The target is glycine cleavage system protein H from Niastella, possibly a single domain of it. The binding site spans several of its strands, the neighbouring loops and a few helical residues.

Target sequence: MSKSKFVKRDLYYTNDHEWIDYQGSVAYVGICEFKLKGIKQVHQMLFPEMLGVMKKGEVIATIHYEDYKISIHMPVDGKIVSINEALLPEGNNLLLTQPENNGWVALIVPSQPYERKGLLQPEQYRIFTKRKF

The starting design is a helical minibinder of 84 residues: NEEAFERRVERILEAAAAFPIPDDKEVKQLKKELKKKAYNILKLYKKAKSEKEKKLAELMLKNEARVFVIALQAYLEYKREQAQ

Predicted starting complex, target first:
């Protein structure tokens, strides 16, 4: 069985460490490992009661761990058409072990095809995460 | 078992390949993405050391098959709007 390397990622990032991977008319959305540093176990993933049409910056999921929580936000205006149900079973580590690939959080349809305004390219994100105050 | 899971992967990909719609660039891309993810998940299943890890791979495969249908539906709706 030969390896398939022809599918490439088309990644952009928010300043709040969300990633978006454009795959034609849809895009996968998740959270970068940087935002999850130090977390040993996720106790619960919560999604809003109604997920559908969302504006950039609205909360699409909340990660609960210990006494803290982290919110994941919509990276662009669009519609959430699916969540990653593999993240829901208790005790799985998919989000922590593969946050930037198989641990994607939501599948969306951007309101404007291929919307990228205000998003960081991979090199810009890399520099952003290393910048000092 | 491993052979049964591999056969399930193959059946999903056969069904996707046979989906009765025009096979344009985006449809081909969606099929390629499903194939890539399904084989990656099969690899995870083969490496799994526990029943919990195997069940996670099964859920991931089911989820990716569902995502393919949803993504295809979203594309067809977008294309219909562009044709006006």
């Amino acid at each position: 069985m030969s390896k398939s390397k022809f599918v490439k990622r088309d990644l952009y990032y928010t300043n709040d460490h969300e990633w978006i991977d454009y795959q034609g008319s849809v895009a996968y959305v998740g959270i970068c490992e940087f935002k999850l540093k130090g977390i040993k176990q996720v106790h619960q993933m919560l999604f809003p009661e109604m997920l559908g049409v969302m504006k950039k910056g609205e909360v699409i999921a909340t990660i609960h761990y210990e006494d803290y929580k982290i919110s994941i936000h919509m990276p662009v205006d669009g519609k959430i058409v699916s969540i990653n149900e593999a993240l829901l079973p208790e005790g799985n580590n998919l989000l922590l072990t593969q946050p930037e690939n198989n641990g994607w959080v939501a599948l969306i349809v951007p309101s404007q095809p291929y919307e990228r305004k205000g998003l960081l390219q991979p090199e810009q994100y890399r520099i952003f995460t290393k910048r000092k105050f | 078992n491993e052979e049964a899971f591999e056969r399930r992967v193959e059946r999903i990909l056969e069904a996707a390949a046979a989906f009765p719609i025009p096979d344009d660039k985006e449809v081909k891309q969606l099929k390629k993405e499903l194939k890539k993810k399904a084989y990656n998940i099969l690899k995870l299943y083969k490496k799994a050391k526990s029943e919990k890890e195997k069940k996670l791979a099964e859920l991931m495969l089911k989820n990716e098959a569902r995502v393919f249908v949803i993504a295809l539906q979203a594309y067809l709706e977008y294309k219909r709007e562009q044709a006006q």

On the target, Val26, Tyr28, Val81, Trp104 and Leu107 form a largely hydrophobic surface, with the Gln23–Ser25 loop and a patch around Ala86 nearby. The binder meets this site with its second and third helices. All structures and effects described here are predictions from a structural model, plausible but untested by experiment.

What does Glu33Thr do to the starting design? Binder Glu33, in helix 2, rests against target Val7.

Result: The substitution is expected to enhance affinity, and this design becomes the parent sequence, on which further substitutions are made. Thr33 hydrogen-bonds to target Gln23, which its short polar side chain may suit. Binder Asn40 also gains a hydrogen bond to target Asn102, while binder Lys37 loses one to target Tyr28.

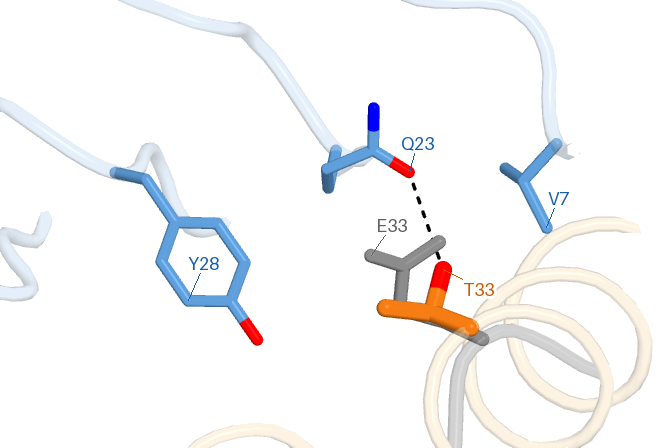
Glu33Thr, with the old side chain in gray, the new one in orange and target Val7, Gln23 and Tyr28 in blue. Only one of the repeated predictions is pictured each time, with dashes for its possible hydrogen bonds; the description keeps to bonds found in a majority of the models.

How does Tyr78His fare? Binder Tyr78, in helix 3, lies against target Pro113.

Result: Enhanced affinity is expected, and His78 joins the parent sequence. The histidine only grazes target Ser25. Binder Lys37 regains its bond to target Tyr28 in place of packing there, while binder Gln29 and Thr33 lose their bonds to target Gln23. These contacts do not readily explain the gain.

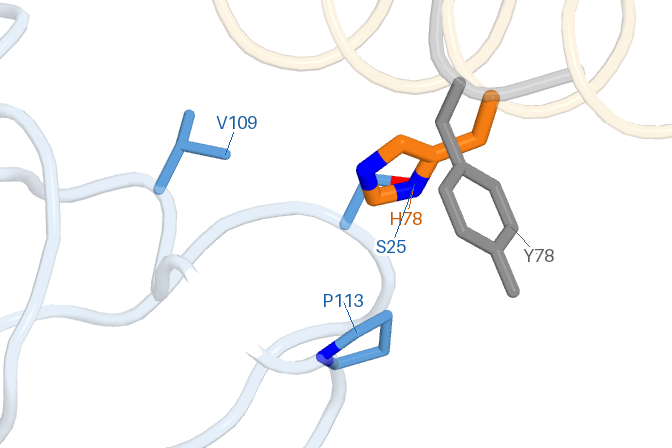
Tyr78His beside target Ser25, Val109 and Pro113.

What follows from the charge reversal Lys32Glu? Binder Lys32, in helix 2, has no lasting contact with the target.

Result: Affinity is expected to stay about the same, so the parent keeps Lys32. Glu32 merely brushes target Ser4, probably too lightly for its charge to matter.

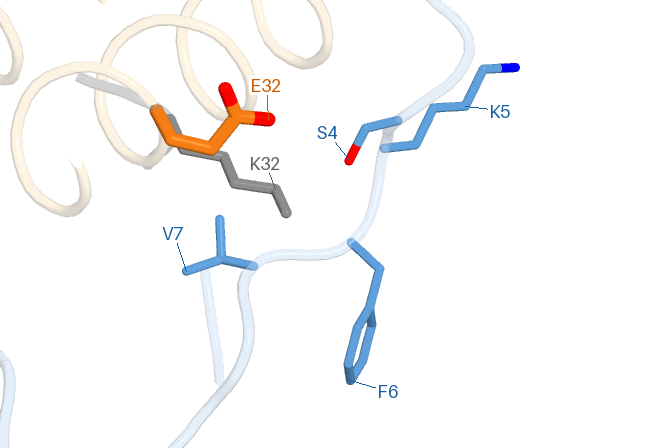
Lys32Glu with target Ser4, Lys5, Phe6 and Val7.

What happens with Leu59Ala? Binder Leu59, in helix 3, sits against target Ala86 and Pro89.

Result: This change is expected to reduce affinity and is dropped. Ala59 makes no stable contact, and binder Leu56 also loses its packing against target Ala86. A methyl group seems too short to cover this nonpolar patch.

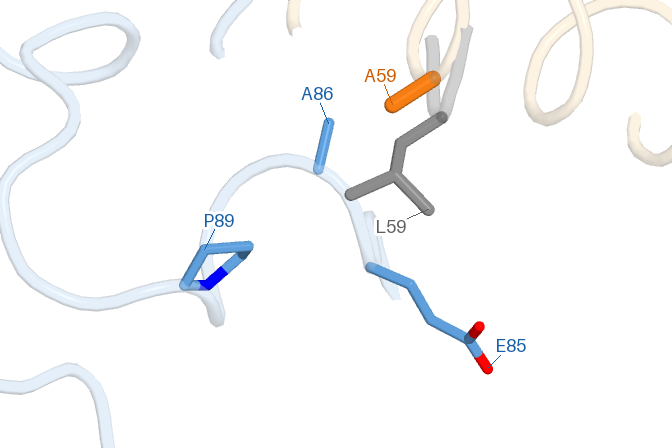
Leu59Ala near target Glu85, Ala86 and Pro89.

How does the pair Ala74Gly + Tyr75Ile affect the design? In binder helix 3, Ala74 lightly touches target Ser25, Val26 and Val109, and Tyr75 grazes Ser25.

Result: Together they are expected to reduce affinity greatly, and neither is kept. Both new residues just brush target Ser25. Binder Thr33 regains its bond to target Gln23, and binder Lys37 packs against target Tyr28 instead of bonding to it. Glycine and the branched isoleucine may weaken the helix, but their effects cannot be separated.

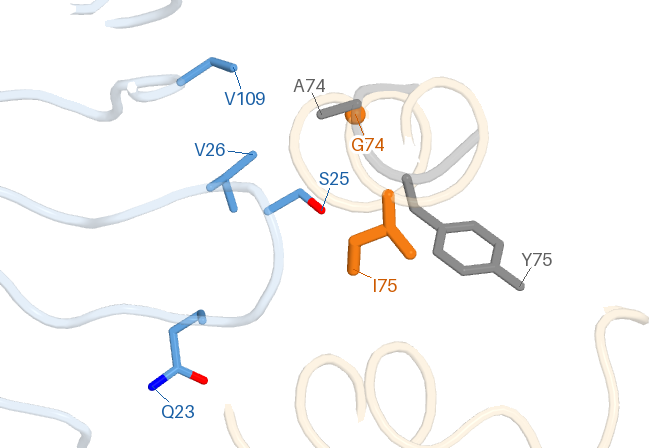
Ala74Gly + Tyr75Ile with target Gln23, Ser25, Val26 and Val109.

What does Lys32Ala do? It shortens binder Lys32, which still has no steady partner on the target.

Result: Little change in affinity is expected, and the parent stands. Ala32 skims target Val7. Elsewhere, binder Gln29 bonds to target Gln23 and binder Leu59 reaches target Glu85, while the Lys37 bond to target Tyr28 is lost. With lysine, glutamate and alanine faring alike, position 32 appears tolerant.

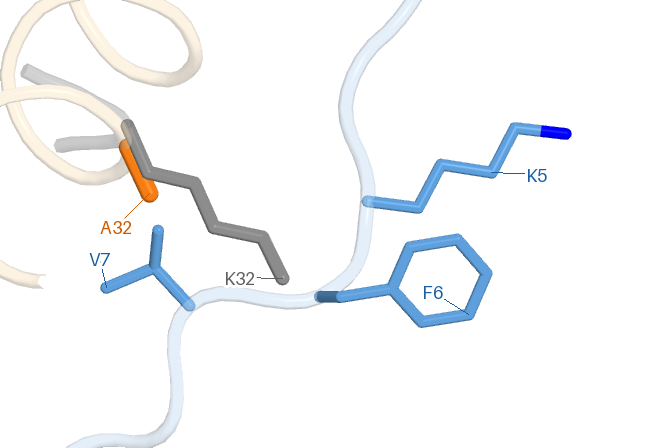
Lys32Ala beside target Lys5, Phe6 and Val7.

What comes of Leu56Met + Ile70Gln? In binder helix 3, Leu56 contacts target Ala86 and Leu94, while Ile70 nestles against target Val81 and Leu107.

Result: Reduced affinity is expected, so the pair is set aside. Met56 shifts to target Asn92, and Gln70 hydrogen-bonds to target Ser82. Binder Thr33 and Lys37 now pack against target Tyr28, though Lys37 loses its bond there. The new contacts probably fail to replace the lost hydrophobic packing, and either substitution could be responsible.

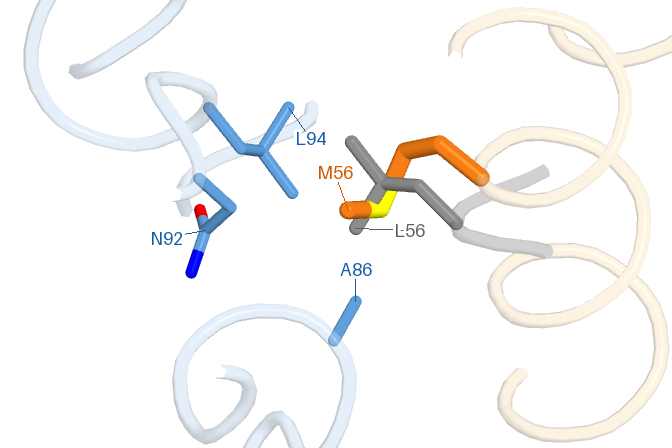
Leu56Met with target Ala86, Asn92 and Leu94.

How does the design respond to Glu64Asp? Binder Glu64, in helix 3, hydrogen-bonds to target Tyr28 and Trp104.

Result: Aspartate is expected to reduce affinity, and Glu64 stays. Asp64 makes neither bond and only grazes target Trp104, while binder Lys37 trades its bond to target Tyr28 for packing. The charge is unchanged, so the likely cause is a side chain one carbon too short.

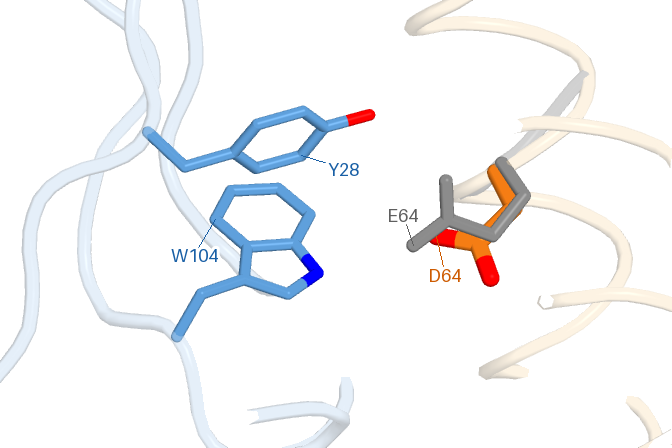
Glu64Asp facing target Tyr28 and Trp104.

What is the effect of Gln29Arg? Binder Gln29, in helix 2, makes only glancing contact with target Val7, Lys8 and Gln23.

Result: Arginine is expected to enhance affinity and enters the parent sequence. It lies along target Gln23 and hydrogen-bonds to both its side chain and backbone. Binder Asn63 gains packing against target Trp104, although binder Glu26 loses its bonds to target Ser25 and its packing against Gly24. Arginine's reach and multiple hydrogen-bond donors plausibly outweigh those losses.

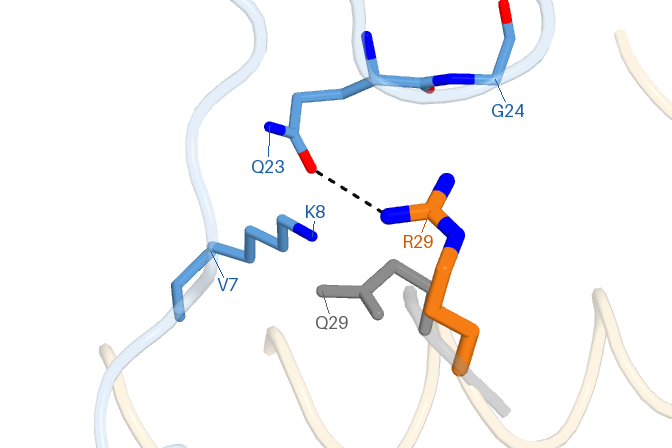
Gln29Arg among target Val7, Lys8, Gln23 and Gly24.

What does Leu44Gln bring? Binder Leu44, in helix 2, just reaches target Asn102.

Result: Expected affinity is essentially unchanged, and the parent retains Leu44. Gln44 has no persistent target contact, and binder Arg29 loses its packing against target Gln23. Position 44 seems too peripheral for its polarity to matter much.

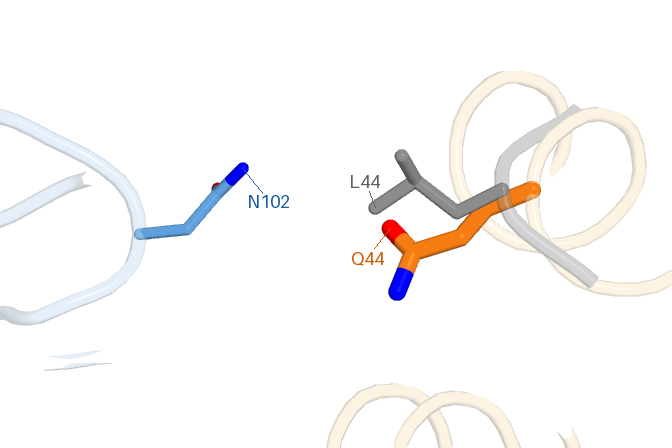
Leu44Gln near target Asn102.

How does Asn40Ser fare? Binder Asn40, in helix 2, bonds to target Asn102 in an earlier design but has no steady contact in the current parent.

Result: The substitution is expected to reduce affinity and is not carried forward. Ser40 brushes target Asn102. Binder Arg29 loses its bond to the backbone of target Gln23, and binder Lys37 its bond to target Tyr28. The cost may be indirect, since contacts at position 40 do not explain it.

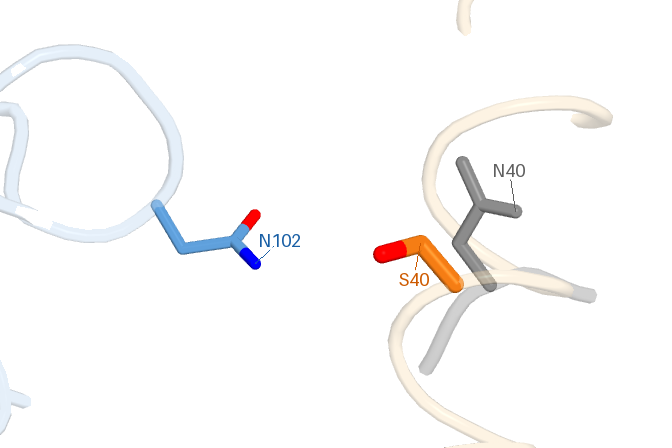
Asn40Ser beside target Asn102.

What happens with Glu64Phe? An aromatic ring replaces the binder carboxylate that bonds to target Tyr28 and Trp104.

Result: Sharply reduced affinity is expected, and the parent keeps Glu64. Phe64 finds no stable contact. Binder Arg29 loosens its hold on target Gln23 and binder Thr33 leaves target Val7, though binder Arg66 gains a bond to target Ser82. Taken with the aspartate design, this suggests that the two target aromatics need a hydrogen-bond acceptor with enough reach.

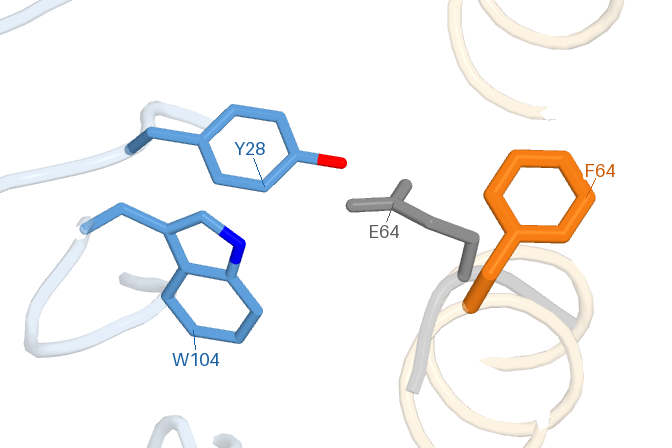
Glu64Phe with target Tyr28 and Trp104.

What do Asn63Ser + Leu76Arg do together? In binder helix 3, Asn63 bonds to target Asn84 and leans on target Trp104, while Leu76 has no regular target contact.

Result: The pair is expected to enhance affinity, and both join the parent sequence. Ser63 keeps the Asn84 bond without the Trp104 packing, and Arg76 finds no steady partner. Binder Glu26 recovers its contacts with target Gly24 and Ser25, while binder Arg29 loses its bonds to target Gln23 and binder Thr33 its packing against target Val7. The binder may settle differently, but neither substitution can be credited alone.

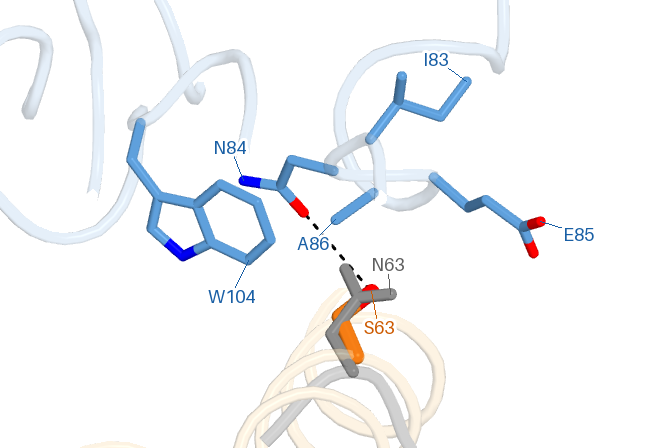
Asn63Ser with target Asn84, Glu85, Ala86 and Trp104.

What follows from Leu59Arg? It puts a charge where binder Leu59 covers target Ala86 and Pro89.

Result: Affinity is expected to hold roughly level, so Leu59 remains. Arg59 covers the same two residues, while binder Glu64 loses its packing against target Trp104. Arginine's long hydrocarbon stem can apparently stand in for leucine where alanine cannot.

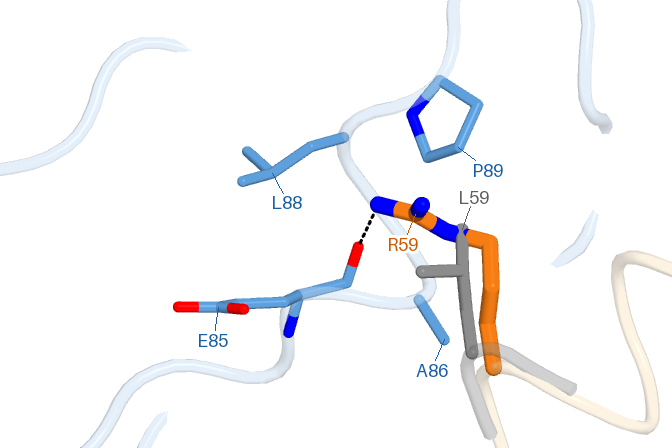
Leu59Arg beside target Glu85, Ala86, Leu88 and Pro89.

How does Arg29Ser + Tyr75Met turn out? Binder Arg29 now bonds to the backbone of target Lys8 and rests on target Gln23, while binder Tyr75 grazes target Ser25.

Result: This design is expected to reduce affinity greatly and is discarded. Ser29 has no lasting contact, whereas Met75 still grazes Ser25. Binder Glu26 loses packing against target Ser25, and binder Asn40 and His78 lose bonds to target Asn102 and Ser25, though binder Lys36 gains packing against target Val7. Losing arginine's reach is a plausible cause, but both designs that replace Tyr75 fare much worse, so it may matter too.

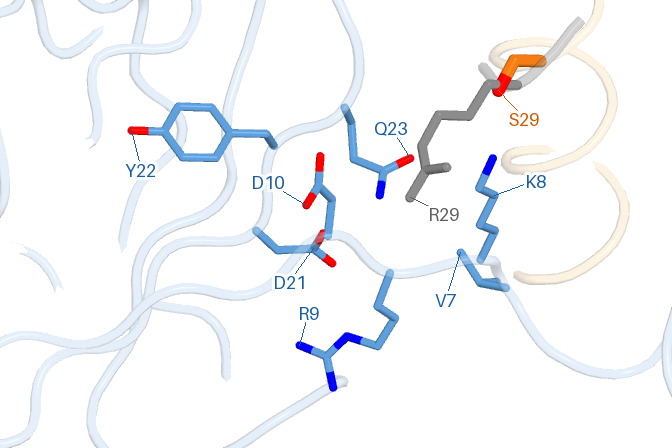
Arg29Ser with nearby target residues, including Val7, Lys8 and Gln23.

What is the effect of Lys36Glu? Binder Lys36, in helix 2, lightly touches target Val7.

Result: No appreciable change in affinity is expected, and the parent keeps Lys36. Glu36 packs against target Phe6 and Val7 and bonds to the Val7 backbone. The cost of stripping water from a carboxylate may offset these contacts.

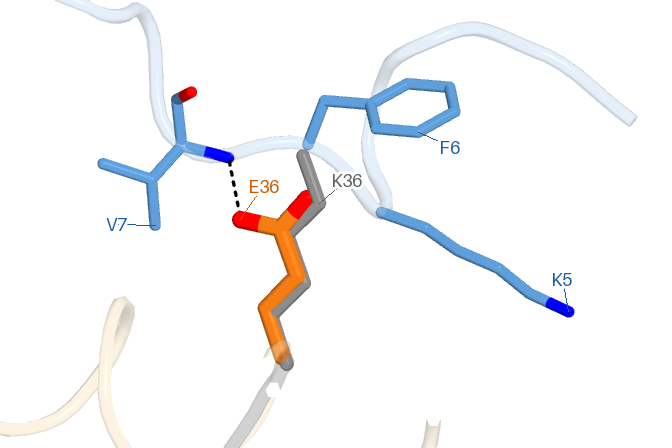
Lys36Glu near target Lys5, Phe6 and Val7.

The best design overall carries Gln29Arg + Glu33Thr + Asn63Ser + Leu76Arg + Tyr78His. Together these are expected to enhance affinity greatly over the start, and the interface is predicted with confidence.

Final sequence: NEEAFERRVERILEAAAAFPIPDDKEVKRLKKTLKKKAYNILKLYKKAKSEKEKKLAELMLKSEARVFVIALQAYREHKREQAQ

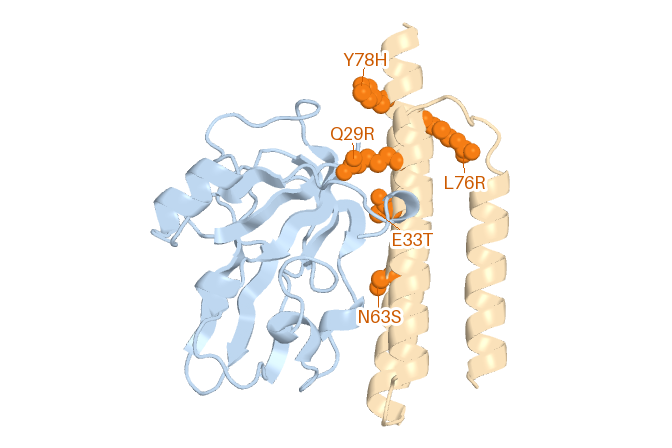
The final complex, with the target in pale blue, the binder in pale orange and the side chains that differ from the start as orange spheres.

Against this target, the predictions favor a binder whose helix 3 combines hydrophobic packing with a well-placed glutamate. Binder Glu64 bonds to target Tyr28 and Trp104, while binder Val67, Ile70 and Ala71 cover the surface those rings form with target Val26, Val81 and Leu107. Binder Leu56 and a long side chain at 59, leucine or arginine, cover the patch around target Ala86. Nearby, binder Ser63 bonds to target Asn84, and binder Arg66 forms a salt bridge with target Glu85.

Along the target's loops, the predictions favor polar binder residues: arginine at 29, threonine at 33, asparagine at 40 and histidine at 78, with Glu26 bonding to target Ser25. Binder positions 32, 36 and 44 tolerate the substitutions tried. The changes to avoid are a shorter or aromatic side chain at 64, alanine at 59 and serine at 40. Ala74Gly + Tyr75Ile, Leu56Met + Ile70Gln and Arg29Ser + Tyr75Met are also disfavored, although each is known only as a pair.